Q: The target is the NAD-binding domain of an actinomycete NADP-dependent 3-hydroxyisobutyrate dehydrogenase: MQPYFDVIGSRTWRLGDRPEQANIVKILGNYLIACAIQSLGEAVSVAERAGVDSGHLVELLTSTLFPGAVYTAYGSMIAERRYQPADFTTALGRKDLHLALDAAVAQGASLPIGELLRTVFDQAIADGRGADDWAAIAEQQLR

The starting minibinder is: SGVTVYMEISYERDDDGNSSFYVTFRYEGDDDDPDPEATARLFIRAWNVFRSVDFDDLAERFPDADHVSARYEFRDDDN

Structure prediction before any mutation:
């Protein structure tokens, strides 16, 4: 047995010595999840157009290159178009993305991928997907 | 499945006034062959609680405490 969760086991991570450092860690983690969802949507879209089974693609990638929880859970959701029940809504995802964009500005940095994601989230909300799991932003790529 | 994910947040202040903020994740399972998707969703749920924590608010609520912690556990429904 070699599940990637056995590698985690039980670990403690120090987030910093100030509350804003701890908050920025989670904000950046959320941002990276949104990036993963978008890129998975793009990859699944290309695969399906090329006649590659997207469930097979996701299983291959998450068994080899991307065995983590994010790619496993969201890859499955996207390949199956399963966005209910929502673990985290698209509406909340847009709010969190704005926190990441604001945090970057405050630090004198930029998130070019985050700017693209802002338009993607805006369109997903306009398409009526605000209450779907935020994996549903992938649907713009899949249409 | 028999998988449980725990997430704990904590805050410490030493005698010199130095602060540290921590998160702990723990995976616990007595199943040799856990469902990877179900397990992944438990970690996503744990992360979703972690992302809801406002560490500024945590620090403000307990300004004199040397140690504060909160622990959460996540497991599949048995339905």
């Amino acid at each position: 047995m070699q599940p990637y969760f056995d590698v985690i086991g039980s670990r403690t991570w120090r987030l910093g010595d100030r509350p804003e450092q701890a908050n920025i860690v989670k904000i950046l983690g959320n941002y990276l999840i949104a990036c993963a969802i978008q890129s998975l949507g793009e990859a699944v879209s290309v695969a399906e157009r090329a006649g590659v089974d997207s469930g097979h693609l996701v299983e291959l990638l998450t068994s080899t290159l991307f065995p983590g929880a994010v790619y496993t859970a969201y890859g499955s959701m996207i390949a199956e178009r399963r966005y209910q029940p929502a673990d985290f809504t698209t509406a909340l995802g847009r709010k969190d993305l704005h926190l990441a964009l604001d945090a970057a500005v405050a630090q004198g940095a930029s998130l070019p991928i985050g700017e693209l994601l802002r338009t993607v989230f805006d369109q997903a909300i306009a398409d009526g997907r605000g209450a779907d799991d935020w994996a549903a932003i992938a649907e713009q790529q899949l249409r | 499945s028999g998988v449980t994910v725990y997430m704990e947040i904590s805050y410490e202040r030493d005698d010199d006034g130095n602060s540290s903020f921590y998160v702990t994740f723990r995976y616990e399972g007595d199943d040799d062959d856990p469902d990877p998707e179900a397990t992944a969703r438990l970690f996503i749920r744990a992360w979703n609680v972690f992302r809801s924590v406002d560490f500024d608010d945590l620090a403000e609520r307990f300004p004199d405490a040397d140690h504060v912690s909160a622990r959460y556990e996540f497991r599949d429904d048995d339905n």

Where do they meet?

A: The binder's second strand pairs with the target's backbone from G9 to G16. Its first helix lies across target helices bearing N30 and A69 to S76, and its second helix meets target P19 to N23. All structures and binding outcomes here are predictions from computed models, not measurements.

Q: Claim: Y22F+V23M+N48W is predicted to bind better than its parent, the starting design. Agree or disagree?

A: Disagree; it binds worse in the model. Both strand substitutions keep their contacts. In the first helix, W48 reaches target W134 but gives up asparagine's hydrogen bond to the target D87 backbone, possibly a poor trade.

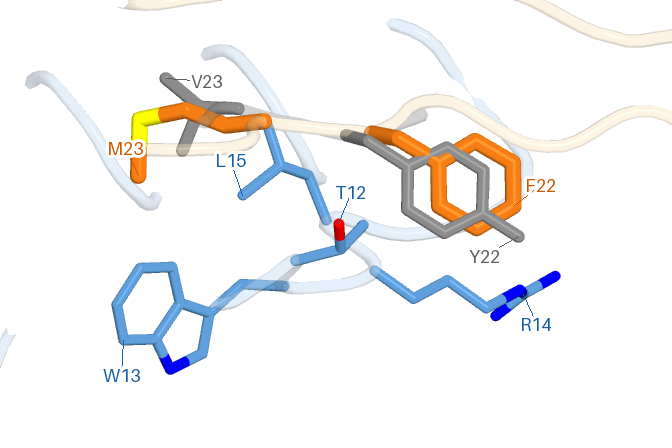
Y22F and V23M beside target T12 to L15, with old side chains gray, new ones orange and target residues blue. In every panel, a dashed line is a polar contact in that particular model; the text follows the consensus of the predictions, so the two can differ.

Q: Would F21L+A40M be preferred over the parent?

A: No, predicted binding is far weaker, with no reliable placement. In the parent, strand residue F21 rests on target D17 to P19 and A22, while helix residue A40 fits against target A69, T72 and A73. Methionine may be too long for that space.

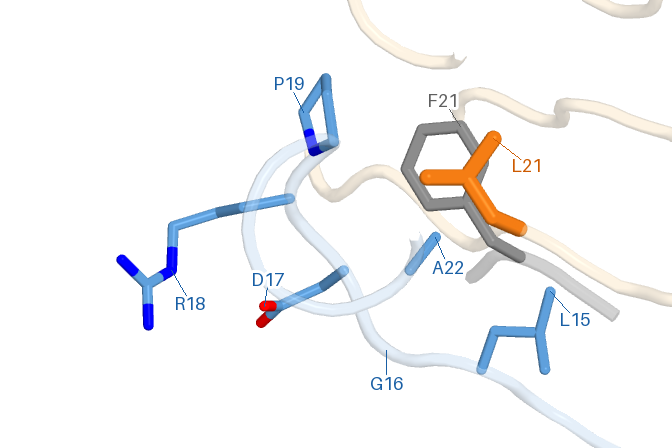
F21L beside target L15 to P19 and A22.

Q: Is F43Y+R51W predicted to be stronger or weaker?

A: Weaker. In the first helix, Y43 loses phenylalanine's packing on target F5 and I8. W51 exchanges arginine's salt bridge to target D96 for a hydrogen bond and reaches L99, but leaves F88 and W134. Either substitution could be responsible.

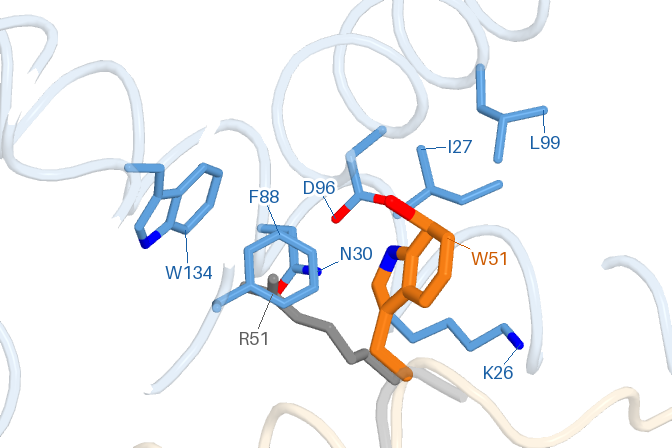
R51W among target K26, N30, F88, D96, L99 and W134.

Q: I claim F21L+D56T improves on the parent. Do you agree?

A: No, it is predicted to bind worse. L21 keeps phenylalanine's contacts, hinting that A40M contributed to the earlier lost placement. In the second helix, T56 still hydrogen-bonds to target N23 but leaves P19. Removing a negative charge near target E20 apparently does not compensate.

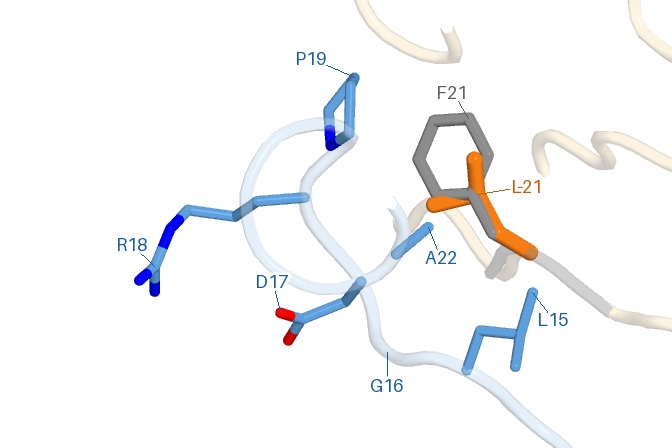
F21L against target L15 to P19 and A22.

Q: Would the predictions favor T39G+R45L+W47Y?

A: No, they favor the parent by far. All three sit in the first helix. L45 gains contact with target D87, but G39 loses target F5, and Y47 keeps only I33, dropping tryptophan's contact with target G29 and hydrogen bond to N30. Glycine may also loosen the helix.

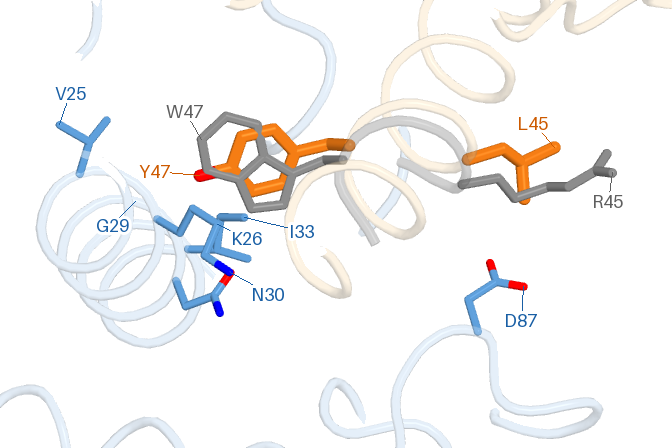
W47Y and R45L near target G29, N30, I33 and D87.

Q: Stronger or weaker for F21W+F25L+I44S?

A: Weaker, as modelled. W21 keeps its backbone pairing but loses its side-chain packing, while L25, along the strand, still touches target W13. Small, polar S44 abandons the hydrophobic patch of target A69, V70 and Y74 that isoleucine covers from the first helix.

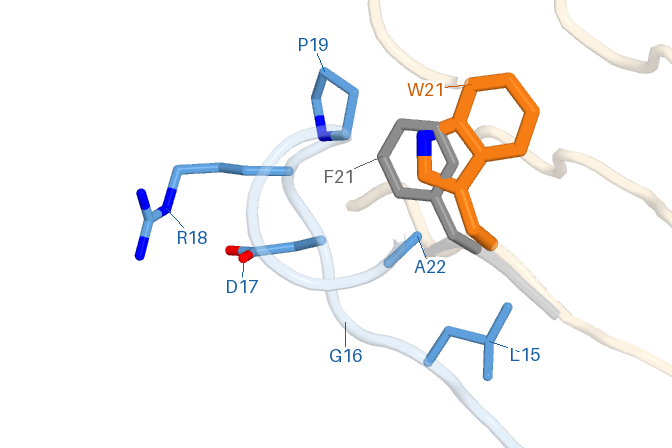
F21W beside target L15 to P19 and A22.

Q: Claim: F21Y+T39L+I44V beats the parent. Agree or disagree?

A: Disagree; predicted binding is worse. Y21 retains most contacts, but L39 leaves target F5, and the shorter V44 reaches only target A69. Binder R41 also loses its salt bridge to target D87, suggesting a less well seated helix.

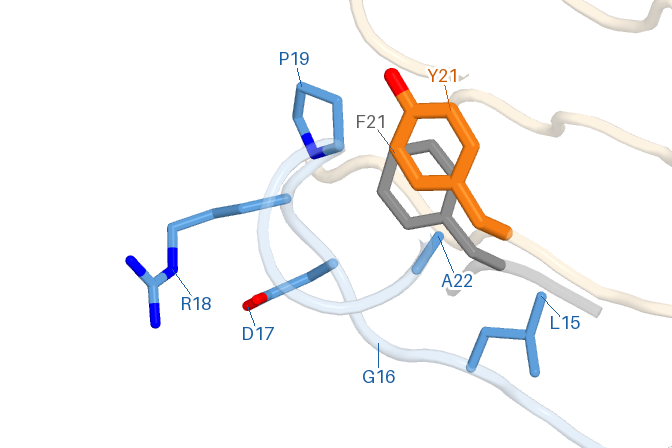
F21Y beside target L15 to P19 and A22.

Q: Would R26K+Y27V+G29S be preferred?

A: Yes, it is predicted to bind better and becomes the parent. At the strand's end, binder K26 touches target S10 as arginine does. V27 loses target F5 and shifts its backbone hydrogen bond from target G9 to I8, while binder S29 makes no lasting contact. Binder F55 gains target K26, but these contacts do not clearly explain the improvement.

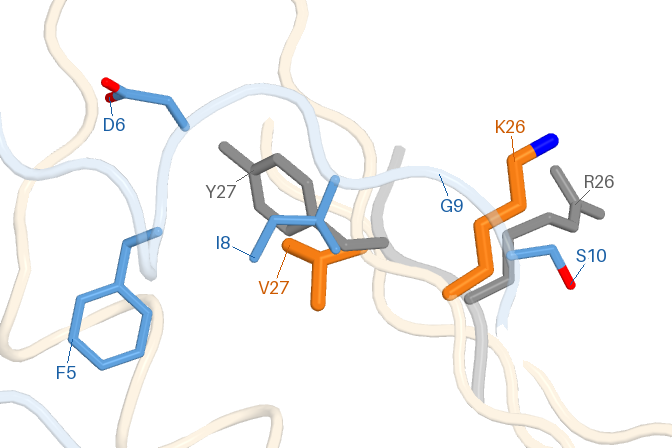
Y27V and R26K near target F5, D6 and I8 to S10.

Q: Is G2L+F21Y stronger or weaker?

A: Neither; predicted binding is about equal, so the parent stays. L2, near the binder's N-terminus, only grazes target Y4. Y21 reproduces phenylalanine's contacts, so the site seems to accommodate the extra hydroxyl.

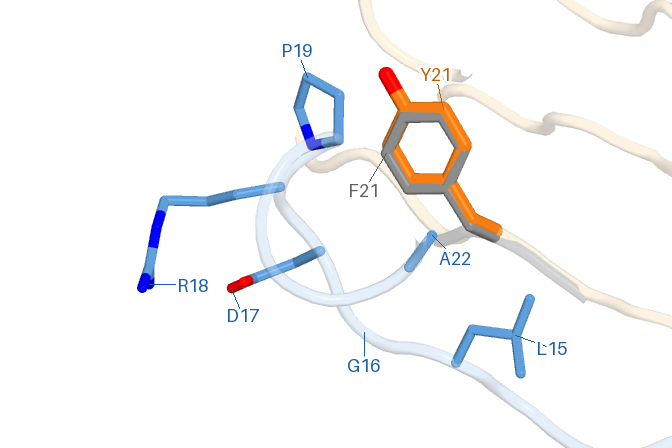
F21Y against target L15 to P19 and A22.

Q: Suppose I say R51K+F55N binds better. Agreed?

A: No, it binds worse in the model. K51 keeps the salt bridge to target D96 but loses W134 and the hydrogen bond to N30. In the second helix, N55 hydrogen-bonds to target K26 but leaves L15, a greasy surface probably better suited to phenylalanine.

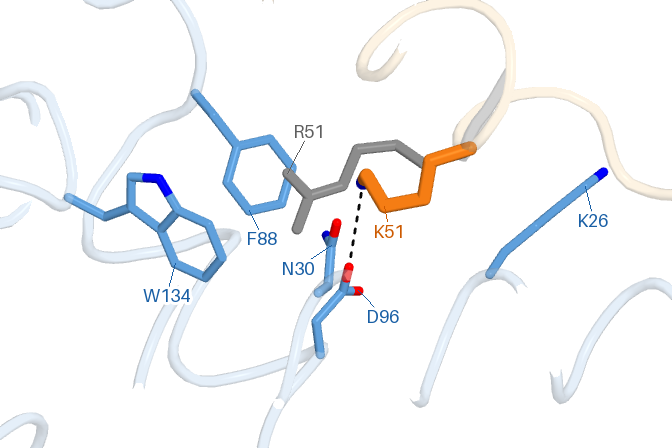
R51K among target K26, N30, F88, D96 and W134.

Q: Would V23M+R45P+F55W be preferred over the parent?

A: No, predicted binding is much worse. M23 keeps valine's contacts, and W55 trades target K26 and a backbone hydrogen bond to N23 for packing on N23. Position 45 hardly touches the target, but proline could distort the first helix, consistent with binder A40 losing target A73.

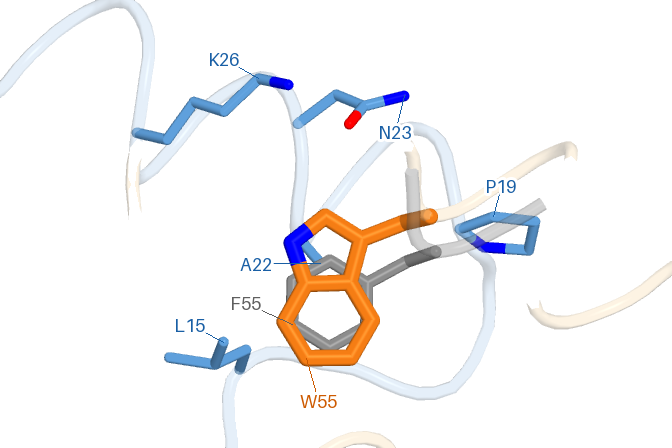
F55W among target L15, P19, A22, N23 and K26.

Q: Which word fits F21A+F25T, stronger or weaker?

A: Far weaker by prediction, with no dependable bound arrangement. Both aromatic rings disappear from the pairing strand, one from beside target P19 and the other from W13. Backbone pairing probably needs such side-chain support.

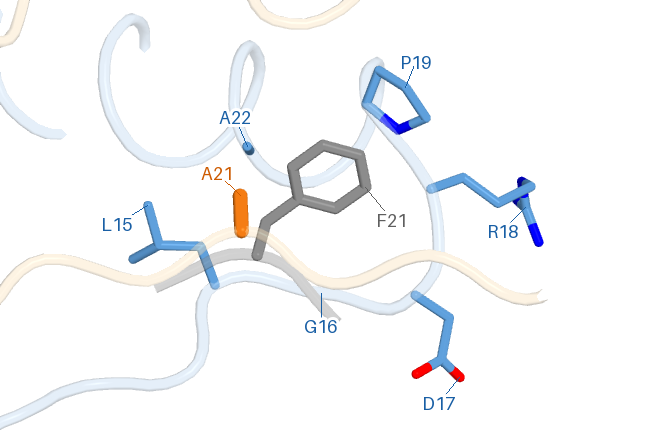
F21A beside target L15 to P19 and A22.

Q: Claim: F21Y+R51A is a better binder than the parent. Agree or disagree?

A: Agree; it is predicted to bind better and becomes the parent. Y21 keeps the same contacts. A51 retains its backbone hydrogen bond to target K26 but loses N30, F88, W134 and the D96 salt bridge. The contacts do not explain the gain. Perhaps confining a long, charged side chain costs more than it returns, though R51A is not tested alone.

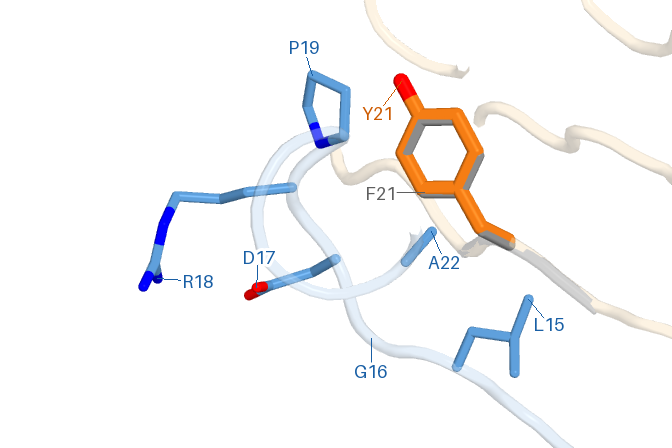
F21Y next to target L15 to P19 and A22.

Q: Would the predictions prefer R41A+F55L?

A: No, the parent is far ahead. A41 removes a positive charge near target R82, which might help, but L55 keeps only target A22 from phenylalanine's broad footprint. Neighboring binder D56 also loses its hydrogen bond to target N23.

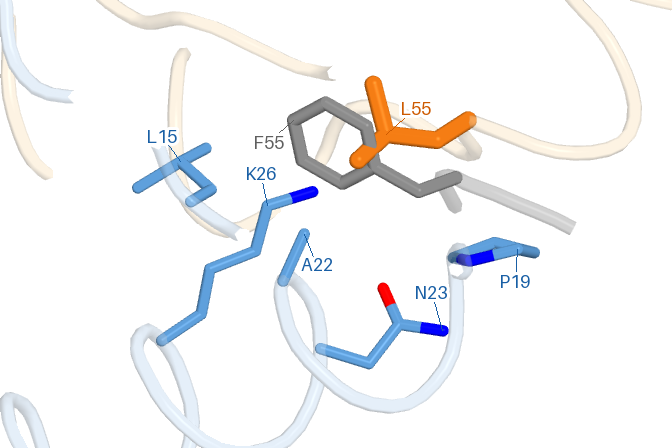
F55L among target L15, P19, A22, N23 and K26.

Q: Stronger or weaker for Y21F+E37L?

A: Neither; they are about equal in the model, and the parent stays. F21 matches tyrosine's contacts. In the first helix, L37 packs on target T72 and S76, giving up the S76 hydrogen bond and R82 salt bridge but avoiding repulsion from E80. Those effects may cancel.

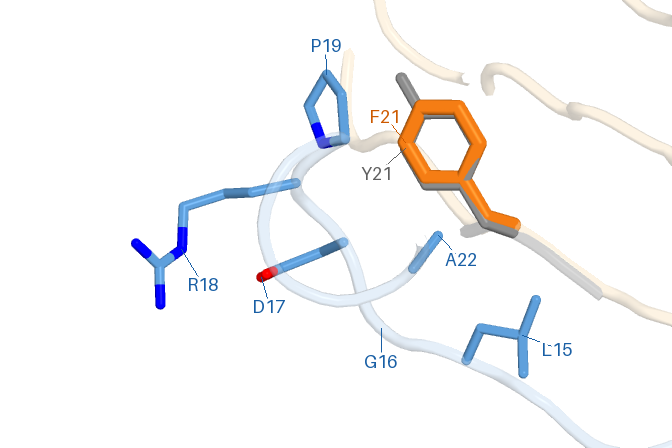
Y21F beside target L15 to P19 and A22.

Q: I claim Y21K+V23I+V53K improves binding. Do you agree?

A: No, predicted binding is far worse, and the binder's position is uncertain. K21 puts a flexible, charged chain where a ring lies on target P19, I23 adds bulk by target L15, and loop residue K53 might be repelled by target K26. The blame cannot be divided.

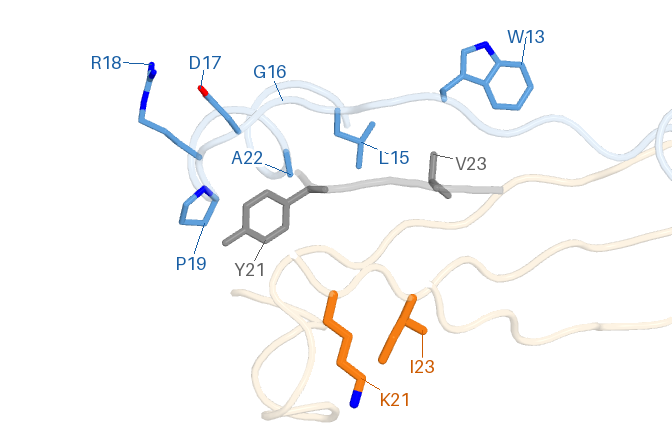
Y21K and V23I overlaid on the parent's pose, beside target W13, L15 to P19 and A22.

Q: Would V27Q+A51Q+F55V be preferred?

A: No, it is expected to bind much worse. Q27 only brushes the target, and Q51 adds a hydrogen bond to target D96. V55 keeps target P19 and A22 but loses L15, N23 and K26, again suggesting that small side chains underfill this site.

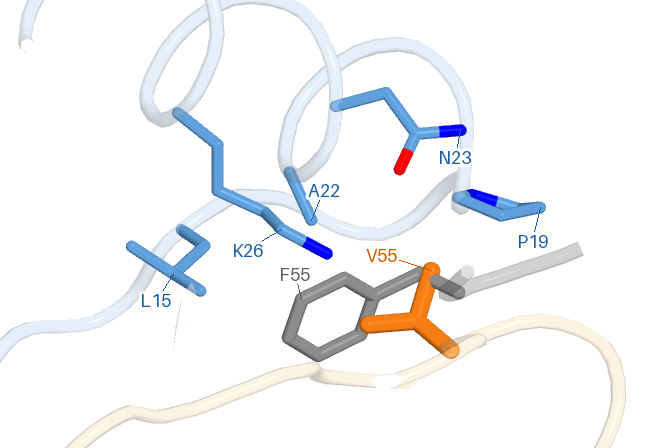
F55V among target L15, P19, A22, N23 and K26.

Q: Is F25Y+F55Y stronger or weaker?

A: Weaker, by prediction. Y25 still packs on target W13, while Y55 loses packing on target N23 and K26. Each adds a hydroxyl with no new hydrogen bond to the target, which may be costly if buried.

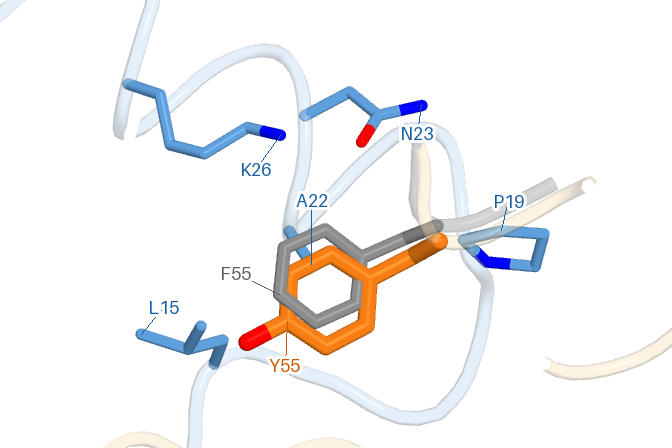
F55Y among target L15, P19, A22, N23 and K26.

Q: Which design is best overall?

A: The one carrying F21Y+R26K+Y27V+G29S+R51A, predicted to bind far better than the start, with a confidently modelled interface: SGVTVYMEISYERDDDGNSSYYVTFKVESDDDDPDPEATARLFIRAWNVFASVDFDDLAERFPDADHVSARYEFRDDDN

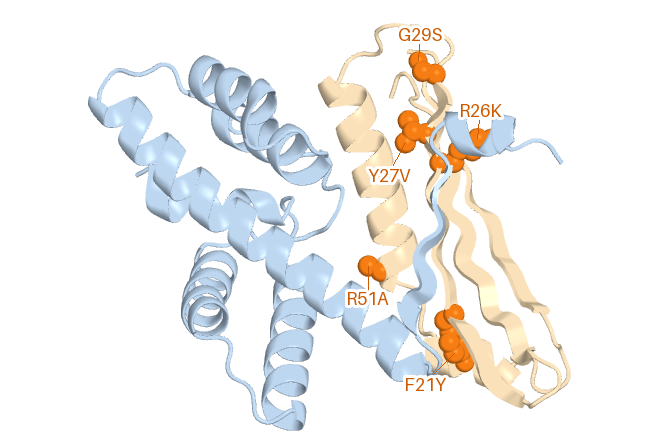
The final complex, with the target pale blue, the binder pale orange and side chains differing from the start as orange spheres.

Q: What does this target want from a binder?

A: The predictions favor a strand paired with target R11 to G16, supported by phenylalanine or tyrosine at binder 21 and phenylalanine at 25. In the first helix, they favor small A40, hydrophobic I44 against target V70 and Y74, and W47 and N48 hydrogen-bonding to target N30 and the D87 backbone. Binder F55 covers target L15, P19, A22, N23 and K26, and every mutant replacing it fares worse. The salt bridges from binder 37 and 51 appear dispensable, and the best design has alanine at 51.

The predictions disfavor stripping the strand's aromatic rings, shrinking binder 44 or 55, and putting glycine or proline within the first helix. Because every mutant combines substitutions, each of these preferences remains an inference.